Q: What is the target, and where does the binder sit?

A: It is a PilT domain protein from Granulicella mallensis, possibly just one domain of it. The site is mostly helical, with nonpolar side chains among arginines and lysines. The structures and outcomes described here are all computed predictions, not assay measurements.

Q: The target sequence is: MTATSRFTVDTNILIYAVDRSDQAKHMIAEKIVRILIARRAKLPLQCLNEFYRATTRKRLLQPVEAEMIVRKYMLFTDIEAATPEDLLQAMSLHQQDNLQFFDSLLICSAIRTGCTILFSEDFQNGRTFGSLTVHNPFTMEDAELHLLLS

The starting minibinder, 94 residues long, is: MKKAKEKKEIFKEVDKKMEKILQKLIKISKDKKLSLEEYMEQFYEILKDFVDFQLKIMEKTQNFSLKFIKELKKRIDKYADRFDSAIREILSRQ

Predicted structure:
């Protein structure tokens, strides 16, 4: 069996969980977030920073609404800030793999904190970075999703 | 409501609800008579109840100090391993 906290999410998953404009993605993201919170999964602080900025810029949420949701994640998940070591590893990964820098930082932080799965729409499904595998949850069957969330 | 009594009652409410949710999760994780569809439906209903509780607690504590919020998180985290174990068992039965 696997370690205590196995998966995390990128910012877009958090946004889909509050954005009903794509109902299919909203429903899947909401399932993921409910399980992430119930299992007290690791959540990169970067995701909350980006969530607040993106949802308020798009006027998807009023600032007080976005803050309430951020506070919910702060209370019910295990928040992890990036470290200087994450920065060093992210710069190396950015140069090697032609990734956007902040994606590299997210990946390195997820690896350091013990995650083996990152749910994200933005990478090729199944792409690996060391011990971390990235999965697009919007292109898989429910049974596969549940297995990865276990 | 910022009284010490209100803070103590919030901790009691959290403990009671966290244990109730956990026992529901454990119960369905061990129930071998449900169809997969019934099993997952009950699981997501329990999670929905938990989300409703989370929102209720956030509303009650929105004006509380950071010190209290840290204490509340520490209290909630005491349930973390038991929740994680029960949920992993539920999800692995796919």
């Amino acid at each position: 069996m696997t370690a205590t906290s196995r998966f995390t999410v990128d910012t877009n998953i958090l946004i889909y969980a509050v954005d009903r404009s794509d109902q299919a993605k909203h429903m899947i993201a909401e399932k993921i977030v409910r399980i992430l919170i119930a299992r007290r999964a690791k959540l990169p602080l970067q995701c909350l920073n980006e969530f607040y900025r993106a949802t308020t810029r798009k006027r998807l949420l009023q600032p007080v609404e976005a803050e309430m949701i951020v506070r919910k994640y702060m209370l019910f998940t295990d928040i992890e800030a990036a470290t200087p070591e994450d920065l060093l590893q992210a710069m190396s990964l950015h140069q090697q793999d032609n990734l956007q820098f902040f994606d590299s930082l997210l990946i390195c932080s997820a690896i350091r904190t013990g995650c083996t799965i990152l749910f994200s729409e933005d990478f090729q499904n199944g792409r690996t970075f060391g011990s971390l595998t990235v999965h697009n949850p919007f292109t898989m069957e429910d049974a596969e999703l549940h297995l990865l969330l276990s | 409501m910022k009284k010490a009594k209100e803070k103590k009652e919030i901790f009691k409410e959290v403990d009671k609800k966290m244990e109730k949710i956990l026992q529901k999760l454990i119960k369905i994780s061990k129930d071998k008579k449900l169809s997969l569809e019934e099993y997952m439906e009950q699981f997501y209903e329990i999670l929905k109840d938990f989300v409703d509780f989370q929102l209720k607690i956030m509303e009650k504590t929105q004006n509380f100090s950071l010190k209290f919020i840290k204490e509340l998180k520490k209290r909630i985290d005491k349930y973390a391993d038991r929740f994680d174990s029960a949920i992993r068992e539920i999800l692995s039965r796919q």

How do they meet?

A: The binder's second helix runs along target Arg34, Ile35, Lys72 and Phe76. Its third covers target Arg39, Arg40, Leu75 and the C-terminal end. Each round is compared with the incumbent, the best design so far.

Q: Round 1 is p.Lys73Met/p.Arg88Ser. What happens?

A: Binder Lys73 touches target Leu75 and hydrogen-bonds to the Thr77 backbone, while binder Arg88 lies against Ser150 and the like-charged Arg39. The pair comes out far behind in the prediction. The variant has no reliable placement on the target, so neither replacement can be singled out.

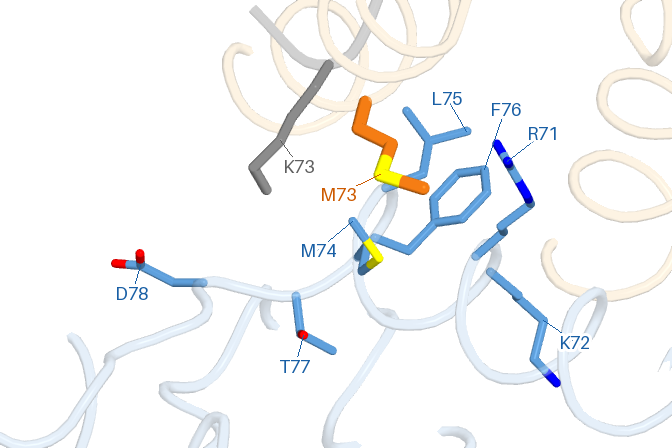
p.Lys73Met laid onto the incumbent's pose near target Leu75 and Thr77, with the old side chain gray, the new one orange and target residues blue. In every panel, a dashed line is a polar contact in that particular model; the text follows the consensus of the predictions, so the two can differ.

Q: What about p.Asp84Glu/p.Arg88Trp in round 2?

A: Binder Asp84 forms a salt bridge with target Arg39, which Arg88 also touches. The predicted effect is strongly negative, and the binding arrangement becomes uncertain. Both rounds so far remove Arg88, which may matter despite its charge, but it is never changed alone.

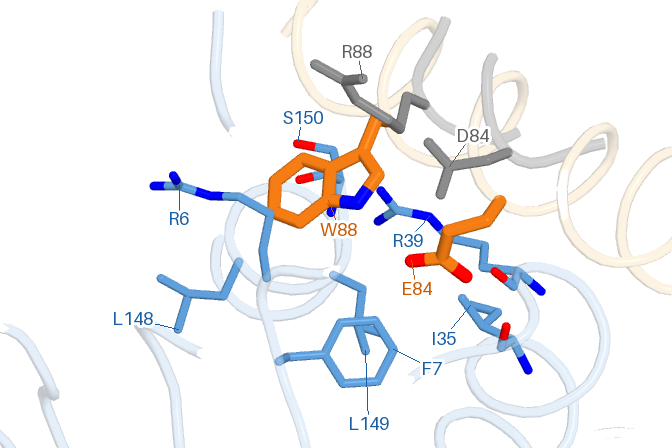
p.Asp84Glu/p.Arg88Trp laid onto the incumbent's pose near target Arg39 and Ser150.

Q: Round 3 brings p.Met58Ser. How does it fare?

A: Binder Met58, in the second helix, rests against target Arg71, Lys72 and Leu75. Serine is predicted to strengthen binding and enters the incumbent. It keeps Arg71 and Lys72 and hydrogen-bonds to the Met68 backbone, while binder Lys48, Leu55 and Glu59 gain contacts. The smaller side chain probably lets the helix settle closer.

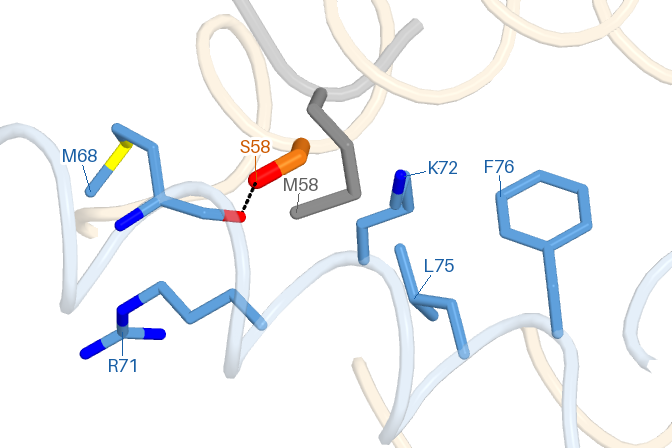
p.Met58Ser with target Met68, Arg71, Lys72 and Leu75.

Q: And p.Val51Asn in round 4?

A: Binder Val51 touches target Arg34. The replacement comes out ahead in the prediction and is carried forward. Asparagine retains that contact and adds a hydrogen bond to target Lys72, while binder Ser58 switches its bond from the Met68 backbone to that of Lys72. An amide plausibly suits these charged neighbors better than valine, whose side chain cannot hydrogen-bond.

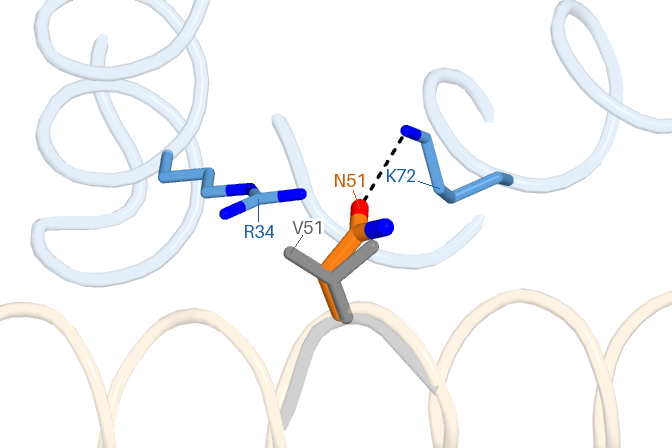
p.Val51Asn with target Arg34 and Lys72.

Q: What does round 5, p.Ser58Trp/p.Gln62Ile, do?

A: Binder Ser58 touches target Arg71 and bonds to the Lys72 backbone, and Gln62, in the following loop, meets Met68 and Arg71. The pair is predicted to weaken binding greatly. Tryptophan touches Met68 and Arg71 without the hydrogen bond, isoleucine makes no lasting contact, and binder Lys48, Leu55 and Glu59 lose theirs. Bulk at 58 may push the helix away again, though losing Gln62 could also contribute.

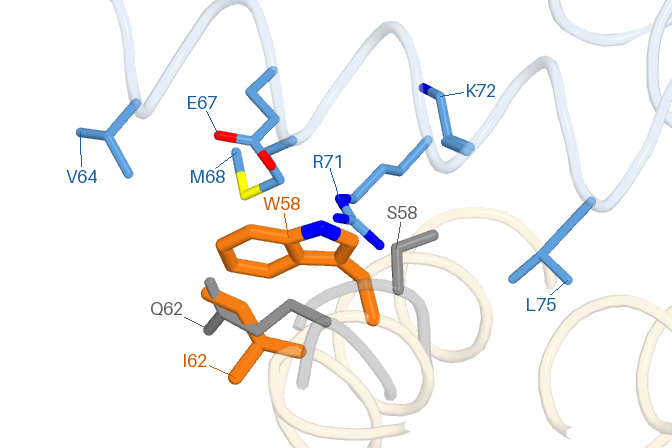
p.Ser58Trp/p.Gln62Ile with target Met68, Arg71 and Lys72.

Q: Round 6 is p.Gln54Met. What is predicted?

A: Binder Gln54 lies against target Lys72 and Phe76. Methionine is predicted to be harmful. It additionally reaches Ile37, but binder Leu55 loses Lys72 and the Ser58 bond returns to Met68. Accommodating methionine may disturb the fit around Lys72.

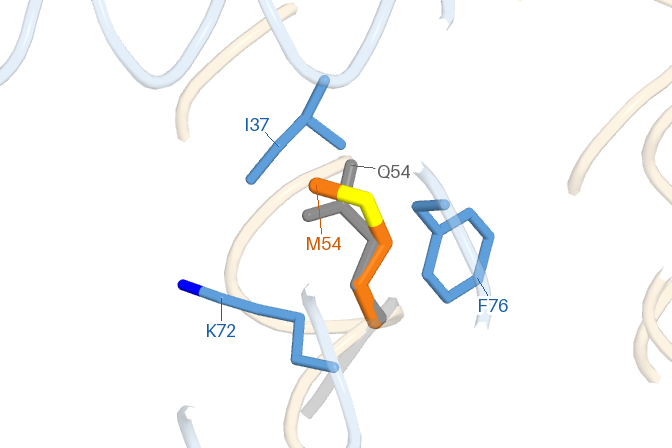
p.Gln54Met with target Ile37, Lys72 and Phe76.

Q: How about p.Leu47Ile in round 7?

A: Binder Leu47, in the second helix, touches target Arg34 and Ile35. The replacement is predicted to be harmless but no improvement, so leucine stays. Isoleucine keeps only Arg34, and elsewhere binder Lys73 gains a salt bridge to Asp78. Similar nonpolar bulk seems to serve about equally well.

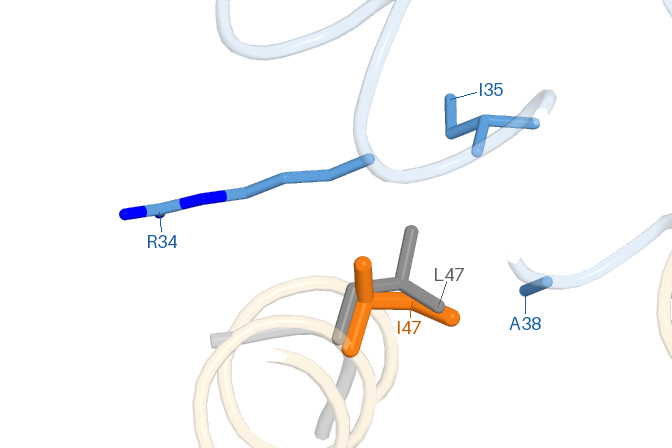
p.Leu47Ile with target Arg34, Ile35 and Ala38.

Q: Round 8 moves to the first helix with p.Met18Leu. What follows?

A: Binder Met18 only grazes target Phe76. The predicted effect is neutral, and the incumbent stands. Leucine has no persistent target contact, suggesting that this position contributes little directly.

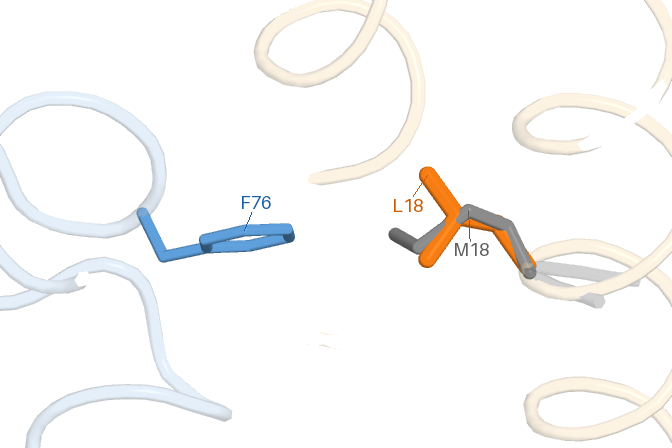
p.Met18Leu with target Phe76.

Q: And round 9, p.Gln94Trp?

A: Gln94, the binder's last residue, bonds to target His146 in the starting design but has no stable contact in the incumbent. Tryptophan comes out level in the prediction and is not kept. It touches target Asp142, Ala143 and His146, but contacts from a potentially mobile chain end may be worth little.

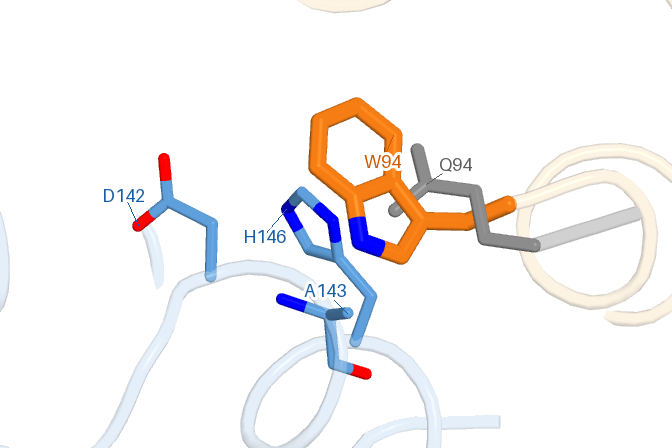
p.Gln94Trp with target Asp142, Ala143 and His146.

Q: Round 10 combines p.Leu72Asp/p.Asp84Tyr. With what result?

A: In the binder's third helix, Leu72 meets target Leu75 and Asp84 pairs with Arg39. The combination is predicted to be very harmful, leaving no dependable model of the complex. A charge beside nonpolar Leu75 could be costly, as could a large ring in place of the salt bridge, and the two cannot be separated here.

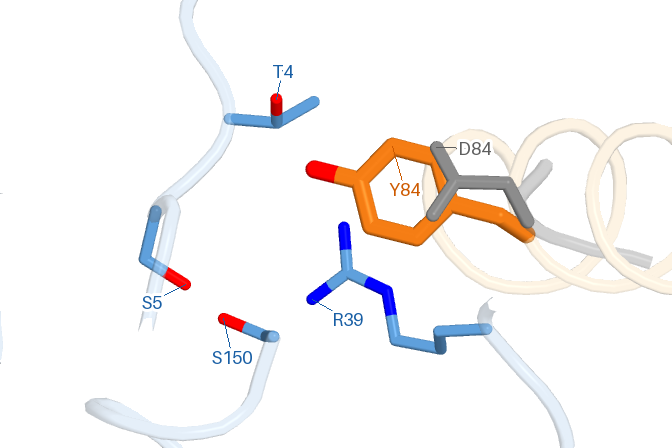
p.Asp84Tyr laid onto the incumbent's pose near target Thr4, Arg39 and Ser150.

Q: What about the charge reversal p.Glu59Lys in round 11?

A: Binder Glu59 touches target Met68. Predicted binding is essentially unchanged, and glutamate stays. Lysine touches Met68 too, probably because either side chain can offer its carbon stem to an uncharged partner.

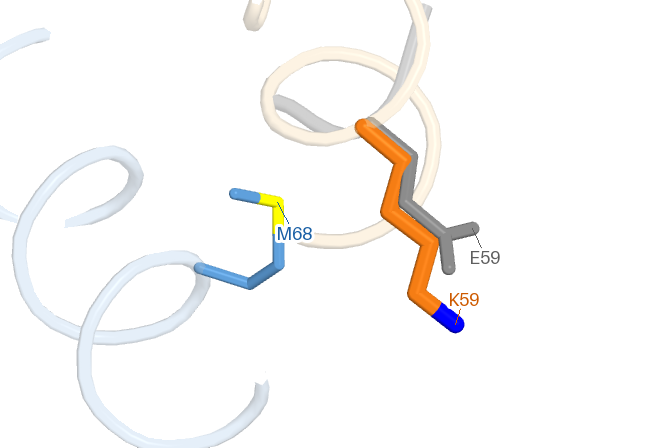
p.Glu59Lys with target Met68.

Q: Round 12 is p.Leu47Ala. How does that go?

A: Binder Leu47 still sits against target Arg34 and Ile35. Alanine comes out behind in the prediction. It keeps only Arg34, but so does isoleucine, so losing Ile35 does not explain the difference. More likely, this position needs nonpolar volume that a methyl group cannot supply.

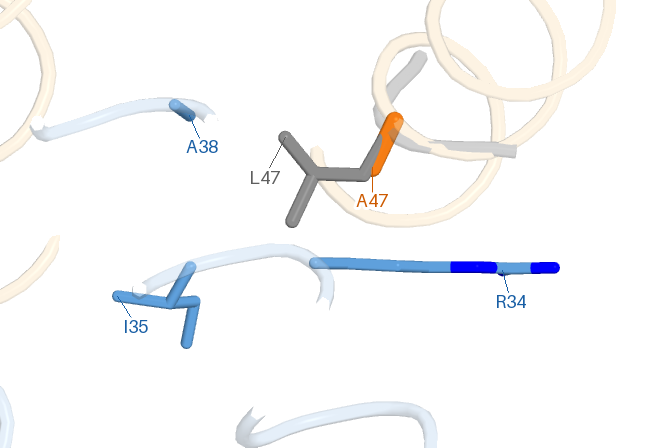
p.Leu47Ala with target Arg34, Ile35 and Ala38.

Q: And p.Ser92Ile in round 13?

A: Binder Ser92, late in the third helix, just brushes target Ser150. The predicted effect is negligible, so the incumbent holds. Isoleucine makes the same faint contact, apparently finding little to cover at this edge.

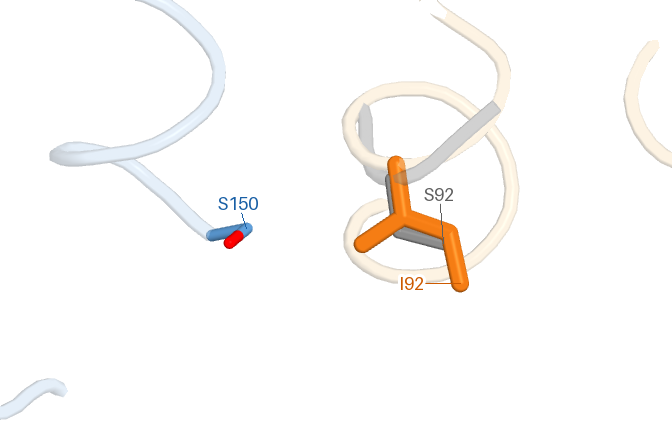
p.Ser92Ile with target Ser150.

Q: Round 14 pairs p.Lys73Arg/p.Ile87Val. What happens?

A: Binder Lys73 now lies against like-charged target Arg40 and hydrogen-bonds to the Met74 and Thr77 backbones, while Ile87 touches Ala38 and Arg39. The pair is predicted to be helpful, and both join the incumbent. Arginine keeps those bonds and leans on Leu75, though its charge remains near Arg40. Valine retains only Arg39, and binder Gln54 gains Ile37. Arginine's broad guanidinium group may suit the backbone carbonyls, or valine may ease the fit, but neither is tested alone.

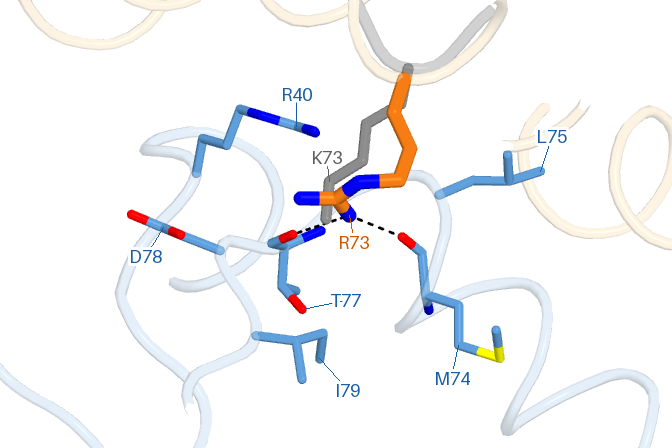
p.Lys73Arg with target Arg40, Met74, Leu75 and Thr77.

Q: What does p.Asp84Ser do in round 15?

A: Binder Asp84 still forms its salt bridge with target Arg39. Serine is predicted to be harmless, with no gain, and is not adopted. It hydrogen-bonds to Arg39 and the Ala3 backbone, which may compensate for the lost charge. The salt bridge therefore looks dispensable, and its loss alone is unlikely to explain round 10.

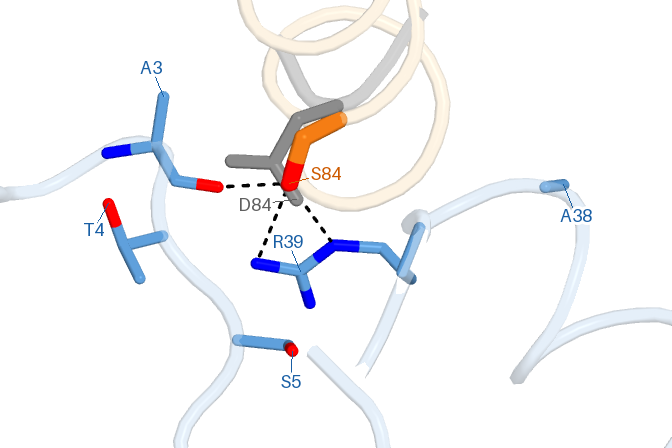
p.Asp84Ser with target Ala3 and Arg39.

Q: And p.Gln54Ala in round 16?

A: Binder Gln54 now touches target Ile37, Lys72 and Phe76. Alanine comes out about even in the prediction, so glutamine stays. It keeps Lys72 and Phe76, while binder Phe50 picks up Ile37. Glutamine's amide thus seems unnecessary, and methionine's predicted penalty more likely reflects poor fit than lost polarity.

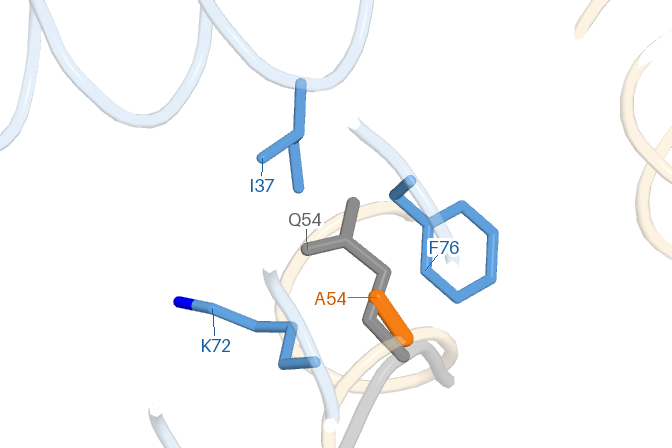
p.Gln54Ala with target Ile37, Lys72 and Phe76.

Q: Which design is best overall?

A: The incumbent from round 14, carrying p.Val51Asn/p.Met58Ser/p.Lys73Arg/p.Ile87Val. It comes out far ahead of the start in the prediction, with a confidently modelled interface.

Its sequence is: MKKAKEKKEIFKEVDKKMEKILQKLIKISKDKKLSLEEYMEQFYEILKDFNDFQLKISEKTQNFSLKFIKELRKRIDKYADRFDSAVREILSRQ

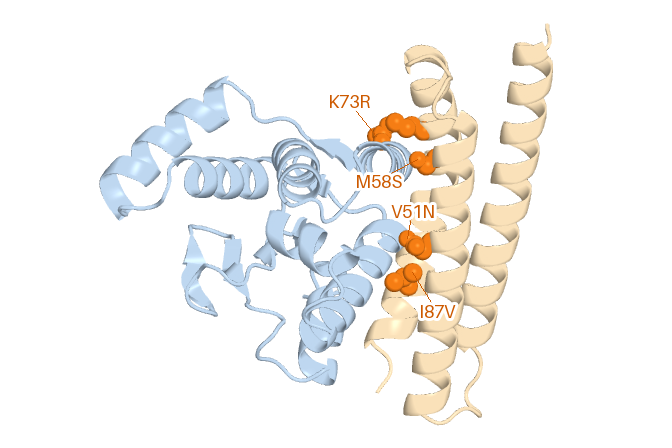
The final complex, with the target pale blue, the binder pale orange and side chains that differ from the start as orange spheres.

Q: What does this target want from a binder?

A: The predictions favor nonpolar coverage combined with well-placed hydrogen bonds. Binder Phe43, Tyr44 and Leu91 cover target Ile35, while Phe50, Leu72 and Ile76 cover the Leu75 and Phe76 patch, although none of these is varied alone. Binder position 47 favors leucine or isoleucine beside target Arg34. Around target Lys72, the preference is for compact polar residues, asparagine at 51 and serine at 58, with glutamine or alanine at 54.

On the third helix, the predictions favor Arg73, bonded to the target backbone, together with Val87. Aspartate or serine can face target Arg39 from position 84. The replacements at binder positions 18, 59, 92 and 94 offer no predicted gain.

They argue against alanine at 47, methionine at 54 and bulk at 58. Replacing binder Arg88 or Gln62, or putting a charge at 72, also looks risky, though that evidence comes only from paired replacements.